# Antibody Replacements Against Phosphatase YidA

Target, phosphatase YidA from Gammaproteobacteria (residues written without a prefix): MAIKLIAIDMDGTLLNPQHEITPAVKSALDRARQQGVSIVLTTGRPFVGIQRYLMELDMQTPGQYAISNNGALVHQAEDGECVAESDADL

Starting antibody Fv (heavy chain H: and light chain L:, each numbered sequentially): VH: DVQLKQSGPGLVQPSQSLSITCTVSGFSLTDSSVHWVRQSPGKGLEWLGVIFESGRSRYNAAFISRLTISKDNSKSQVFFKMNSLQANDTGIYYCGRRDKKTGIDYWGQGTSVTVSS VL: DIQMTQTTSSLSASLGDRVTISCRASQDYDLVINWYQQKPDGTVKLLIYYASRLYSGVPSRFSGSGSGTDYSLTISNLEQEDIATYFCQQFFVYSSTFGGGTKLEIK

All structures and binding effects here are computed, not measured.

## 1. How does H:I104M + L:Y94R compare with the starting sequence?

This candidate is predicted to be beneficial and becomes the parent sequence. In CDR-L3, L:Y94 rests against target D79 and G80. Arginine keeps that contact, hydrogen-bonds to both backbones and forms a salt bridge with E81, so positive charge plausibly suits this acidic loop. H:F52, H:S54 and H:R56 also gain contacts with E78. H:104 has no lasting target contact as either residue, though its contribution cannot be excluded.

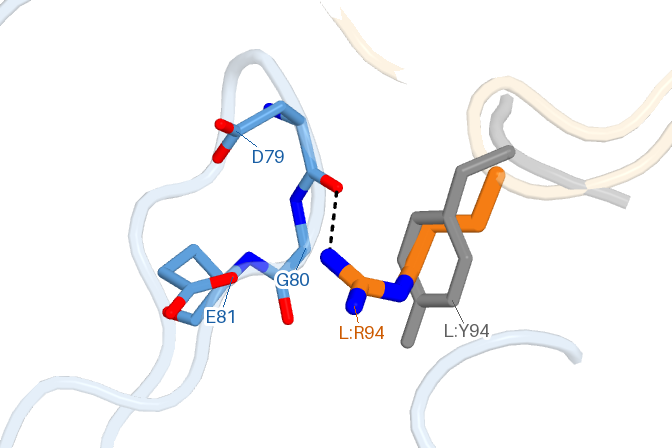
L:Y94R beside D79, G80 and E81, with the old side chain gray, the new one orange and target residues blue. In every panel, a dashed line is a polar contact in that particular model; the text goes by what most predictions agree on, which may be fewer bonds.

## 2. What does H:R98Q + L:Y29Q do?

The pair is predicted to be deleterious, so the parent sequence stays. In CDR-H3, H:Q98 loses arginine's hydrogen bond to Q60 and only grazes M55. In CDR-L1, L:Q29 still meets P46 and V48, but glutamine may cover these nonpolar residues less well than an aromatic ring. L:V32 also loses M55.

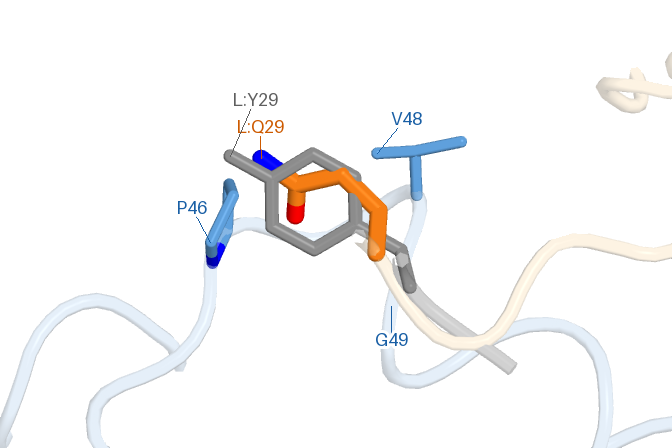
L:Y29Q near P46, V48 and G49.

## 3. How does L:L31G + L:V32I fare?

These CDR-L1 replacements are predicted to be deleterious and are dropped. L:I32 lies against R52 and M55 as valine does, while L:31 trades a faint contact with V48 for one with R52. Glycine may loosen the loop. Elsewhere, H:K101 gains a salt bridge with D58 and L:V93 reaches F47, but CDR-H2 loses contacts with E78 and D79.

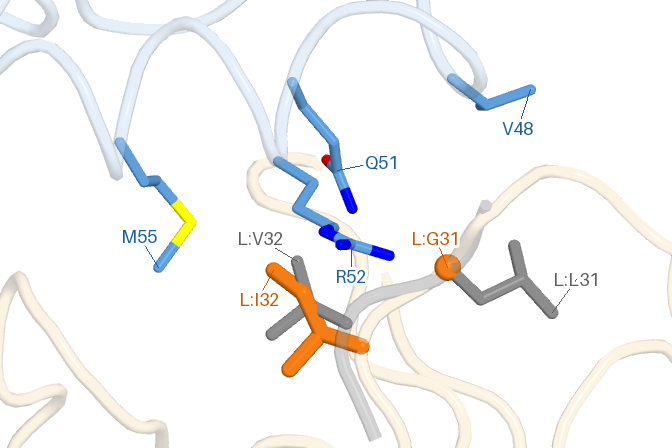
L:V32I and L:L31G with V48, Q51, R52 and M55.

## 4. What follows from L:V32Q + L:V93Y?

The effect is predicted to be strongly deleterious, and the candidate is discarded. In the parent sequence, L:V32 sits against R52 and M55, while L:V93 touches Q51 and D79 and hydrogen-bonds to Q51 through its backbone. The candidate cannot be placed reliably on the target, so its contacts are unknown. Larger, more polar side chains may fit these sites poorly.

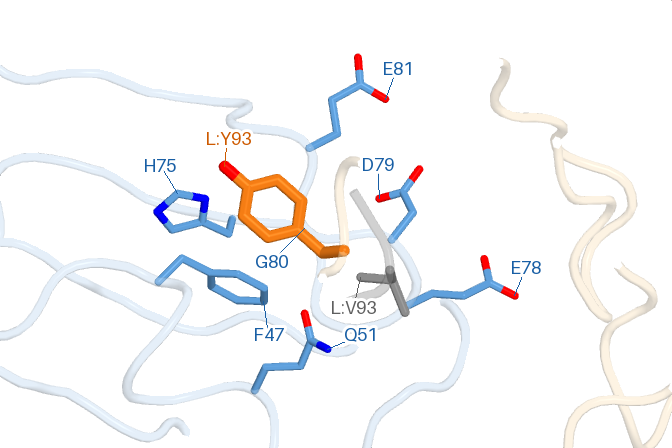
L:V93Y with F47, Q51, H75 and E78 through E81.

## 5. What is the effect of H:F52I + H:K100R?

This combination is predicted to be neutral and is not adopted. In CDR-H2, isoleucine preserves phenylalanine's contacts with E78 and D79, suggesting that an aromatic ring is not essential there. H:100 stays peripheral, skimming M55 and D58 as lysine and M55, Q60 and T61 as arginine.

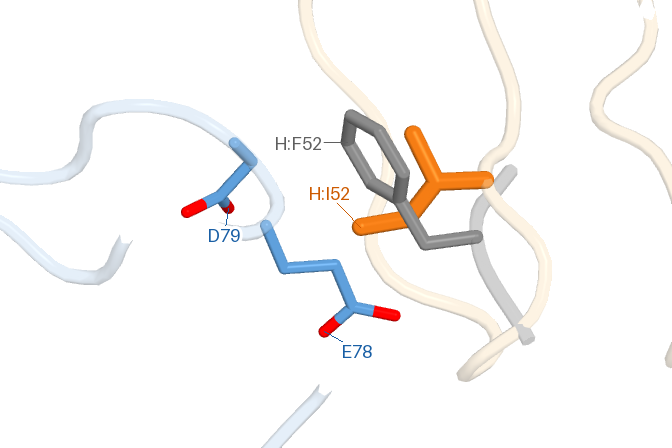
H:F52I beside E78 and D79.

## 6. How does H:K100E + L:D30L perform?

It is predicted to be deleterious, and the parent sequence stands. L:D30 hydrogen-bonds to H19 and Y53 and forms a salt bridge with R45. Leucine touches H19 and R45 but can make none of those bonds. H:E100 also brings negative charge close to D58. Either could outweigh the salt bridges gained from H:K101 to D58 and L:R53 to E20.

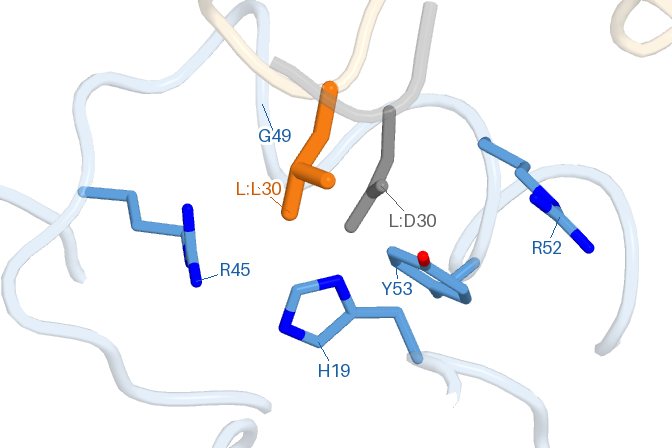
L:D30L among H19, R45, G49, R52 and Y53.

## 7. What happens with H:R56Y + L:R94H?

Together they are predicted to be deleterious, and both arginines stay. H:R56 forms salt bridges with E78 and D79, whereas tyrosine merely brushes D79 and E81. L:H94 retains contact with G80 but loses the backbone hydrogen bonds and the E81 salt bridge. Although H:K100 picks up E78, removing two positive charges from the acidic loop probably costs more.

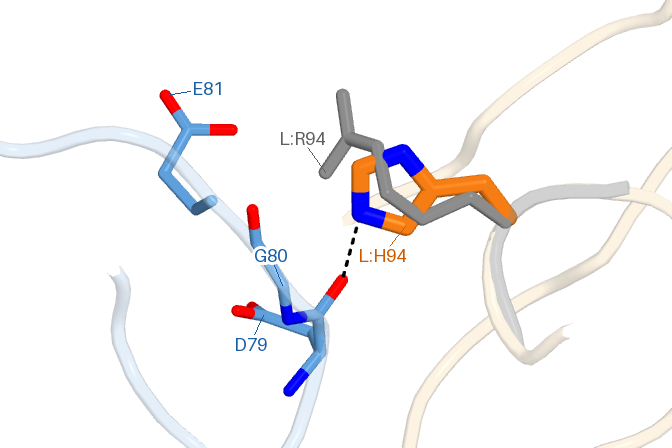
L:R94H beside D79, G80 and E81.

## 8. Where does H:E53K + L:D30S leave the design?

The candidate is predicted to be deleterious and is set aside. In CDR-H2, H:K53 removes a negative charge near E78 but makes only glancing contacts with Q60, T61 and E78. L:S30 hydrogen-bonds to R45, giving up the salt bridge and the bonds to H19 and Y53. As with leucine, losing aspartate's network is a plausible cause.

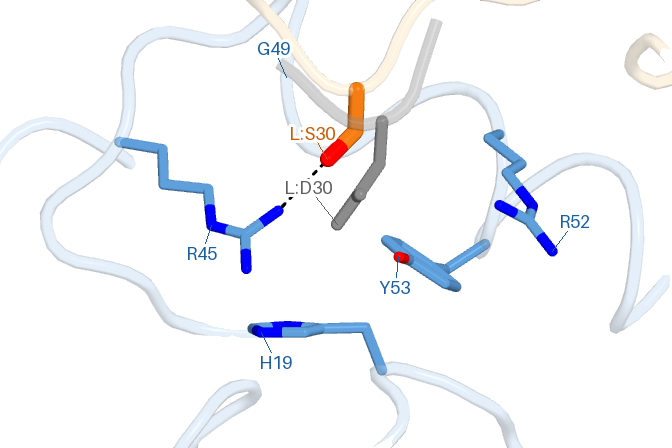
L:D30S with H19, R45, G49, R52 and Y53.

## 9. What comes of H:E53G + L:V93P?

This pairing is predicted to be strongly deleterious and is not kept. No trustworthy binding arrangement emerges, so contacts cannot explain the result. Glycine removes the charge near E78 and adds flexibility. Proline restricts the backbone where L:V93 bonds to Q51 and might distort CDR-L3, but the two effects cannot be separated here.

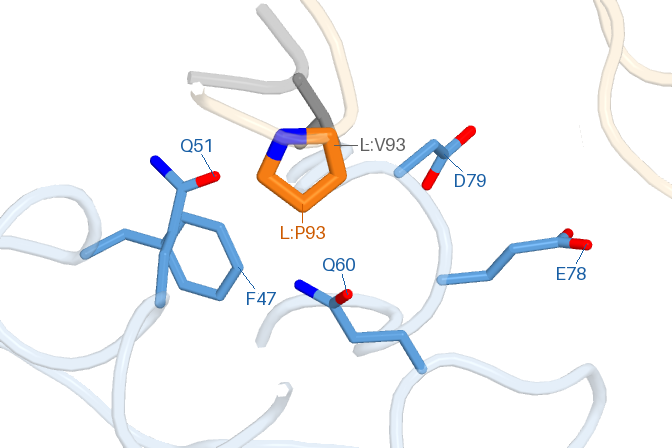
L:V93P with F47, Q51, Q60, E78 and D79.

## 10. How does H:S54L + L:V93T compare?

The replacements are predicted to be deleterious, leaving the parent sequence unchanged. H:L54 exchanges serine's hydrogen bond to E78 for contact with P62. L:T93 keeps the backbone bond to Q51 and adds hydrogen bonds to Q51 and Q60. However, H:R58 loses D79 and L:R94 loses its bond to G80, so a weaker hold on the acidic loop may offset those additions.

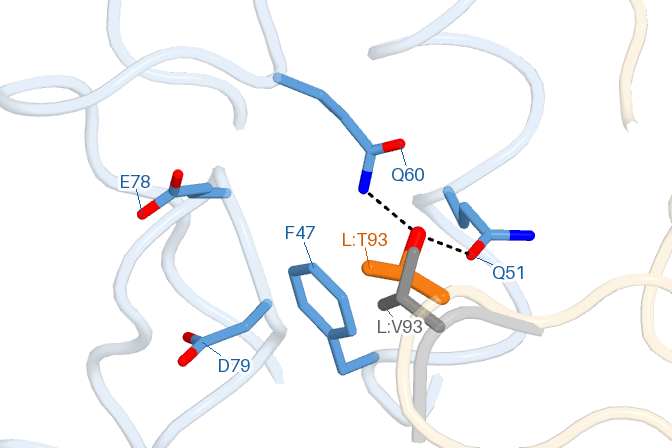
L:V93T near F47, Q51, Q60, E78 and D79.

## 11. What does H:F52D + L:F92W change?

The outcome is predicted to be deleterious, and neither replacement is retained. H:D52 loses contact with E78 and D79, which likely repel it. The H:S54 bond to E78 and the H:R58 salt bridge with E81 also disappear. In CDR-L3, L:F92 nestles against helix residues F47, V48 and Q51, whereas the bulkier tryptophan reaches only V48.

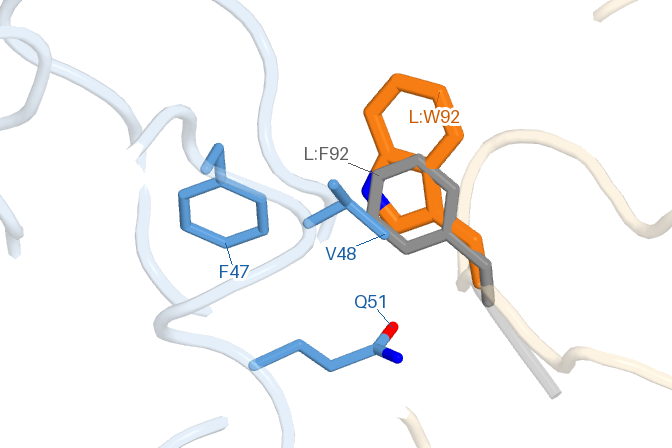
L:F92W beside F47, V48 and Q51.

## 12. What results from H:R98D + H:K100R?

This candidate is predicted to be beneficial and becomes the parent sequence. H:D98 gives up the hydrogen bond to Q60 and has no persistent target contact. H:R100, replacing a peripheral lysine, now bonds to Q60 and the backbone of E78. H:K100R was also part of neutral candidate 5, so aspartate may help by reshaping CDR-H3, though neither replacement is tested alone.

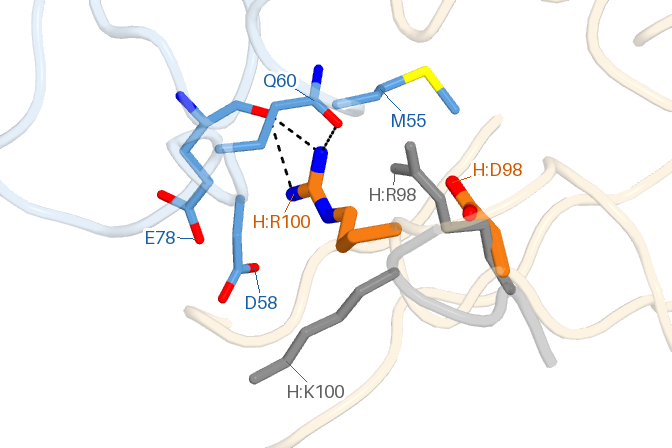
H:K100R and H:R98D with M55, D58, Q60 and E78.

## 13. How does H:E53T + H:R100S fare?

The pair is predicted to be neutral, so the parent sequence remains. H:T53 replaces a like-charge approach to E78 with a hydrogen bond. H:S100 loses arginine's bonds and scarcely reaches M55 and Q60, while H:K101 gains a salt bridge with D58. Gains and losses may cancel, or the arginine's bonds may matter little.

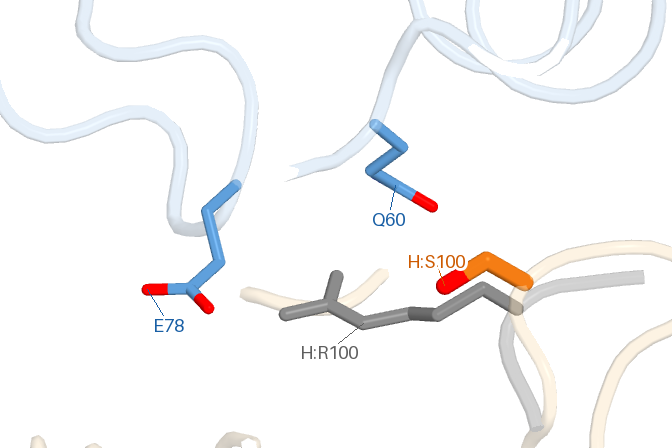
H:R100S near Q60 and E78.

## 14. What is the effect of H:E53N + H:S54G?

The change is predicted to be neutral and is not carried forward. Both new residues only skim E78, so relief from repulsion may balance the loss of serine's hydrogen bond. H:R100 leaves its bonds to Q60 and E78 for a salt bridge with D58, suggesting that it has no fixed partner.

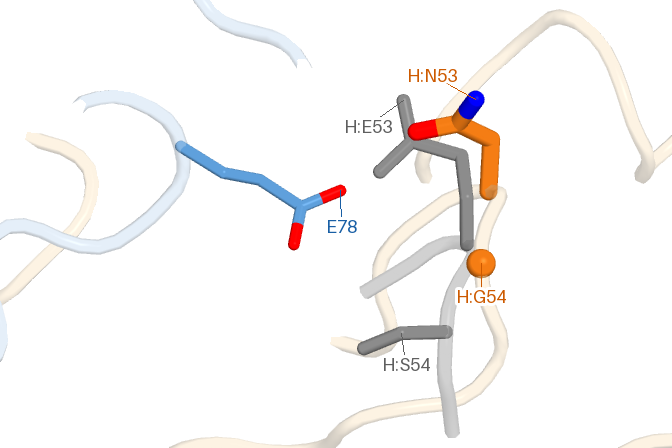
H:S54G and H:E53N beside E78.

## 15. What happens with H:S33N + H:E53G?

These replacements are predicted to be beneficial and give a new parent sequence. In CDR-H1, H:N33 lightly touches E78, where serine has no regular contact. H:G53 removes the negative charge near E78 while H:S54 stays in place, a plausible advantage, although other replacements at H:53 came without a net gain. L:F91 gains contact with Q51, and H:R100 loses its hydrogen bonds. The tolerance of H:G53 here points toward L:V93P as the problem in candidate 9.

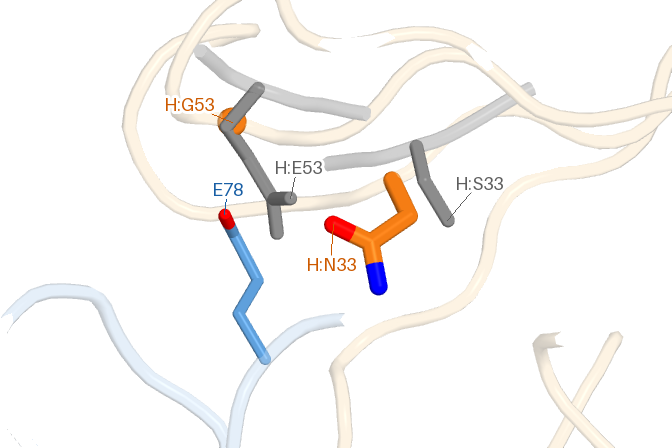
H:E53G and H:S33N beside E78.

## 16. How does H:R100K + L:V93P perform?

The combination is predicted to be deleterious and is dropped. H:K100 bonds to the backbone of Q60, which arginine only grazes in this parent sequence. L:P93 touches Q51 but loses valine's backbone hydrogen bond to it and the contact with D79. L:F91 also stops resting against Q51. Proline again seems the likelier cause.

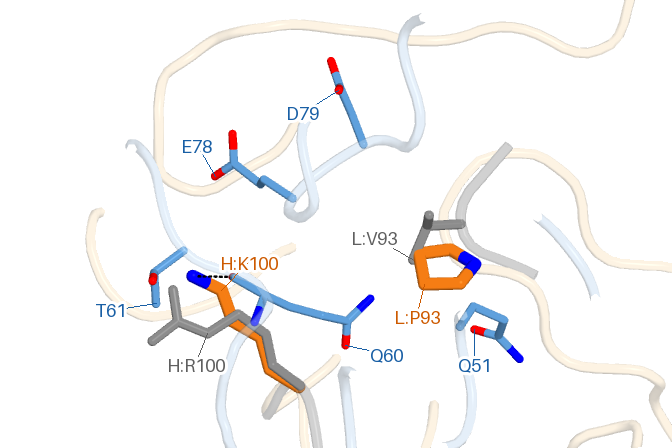
L:V93P and H:R100K with Q51, Q60, T61, E78 and D79.

## The final design and what the target favors

Candidate 15 is the best overall, with a confidently modelled interface and a large predicted improvement over the start. It carries H:S33N + H:E53G + H:R98D + H:K100R + H:I104M + L:Y94R.

Final sequence: VH: DVQLKQSGPGLVQPSQSLSITCTVSGFSLTDSNVHWVRQSPGKGLEWLGVIFGSGRSRYNAAFISRLTISKDNSKSQVFFKMNSLQANDTGIYYCGRDDRKTGMDYWGQGTSVTVSS VL: DIQMTQTTSSLSASLGDRVTISCRASQDYDLVINWYQQKPDGTVKLLIYYASRLYSGVPSRFSGSGSGTDYSLTISNLEQEDIATYFCQQFFVRSSTFGGGTKLEIK

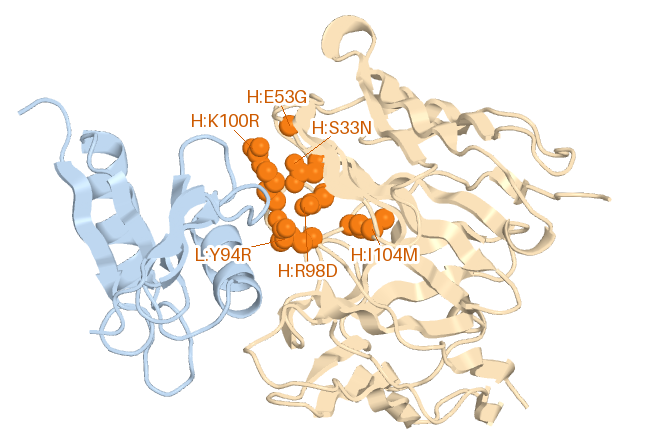
The whole final complex, with the target pale blue, the binder pale orange and side chains that differ from the start shown as orange spheres.

Since every candidate pairs two replacements, preferences at single positions are inferences. Around the target's acidic E78–E81 loop, the predictions favor arginines at H:56, H:58 and L:94, a hydrogen-bonding serine at H:54 and a hydrophobic residue at H:52. They favor keeping negative charge away from H:52 and H:53. Nearby, H:K101 pairs with D58, while H:100 tolerates some variation.

Along the target's helical face, the predictions favor aromatics at L:Y29, L:Y50, L:F91 and L:F92, compact valines at L:32 and L:93, and backbone hydrogen bonds from L:91 and L:93 to Q51. At L:30 they favor aspartate, which engages H19, R45 and Y53 together. The changes to avoid are removing that aspartate or the arginines facing the acidic loop, enlarging L:92, and placing proline or a bulky residue at L:93.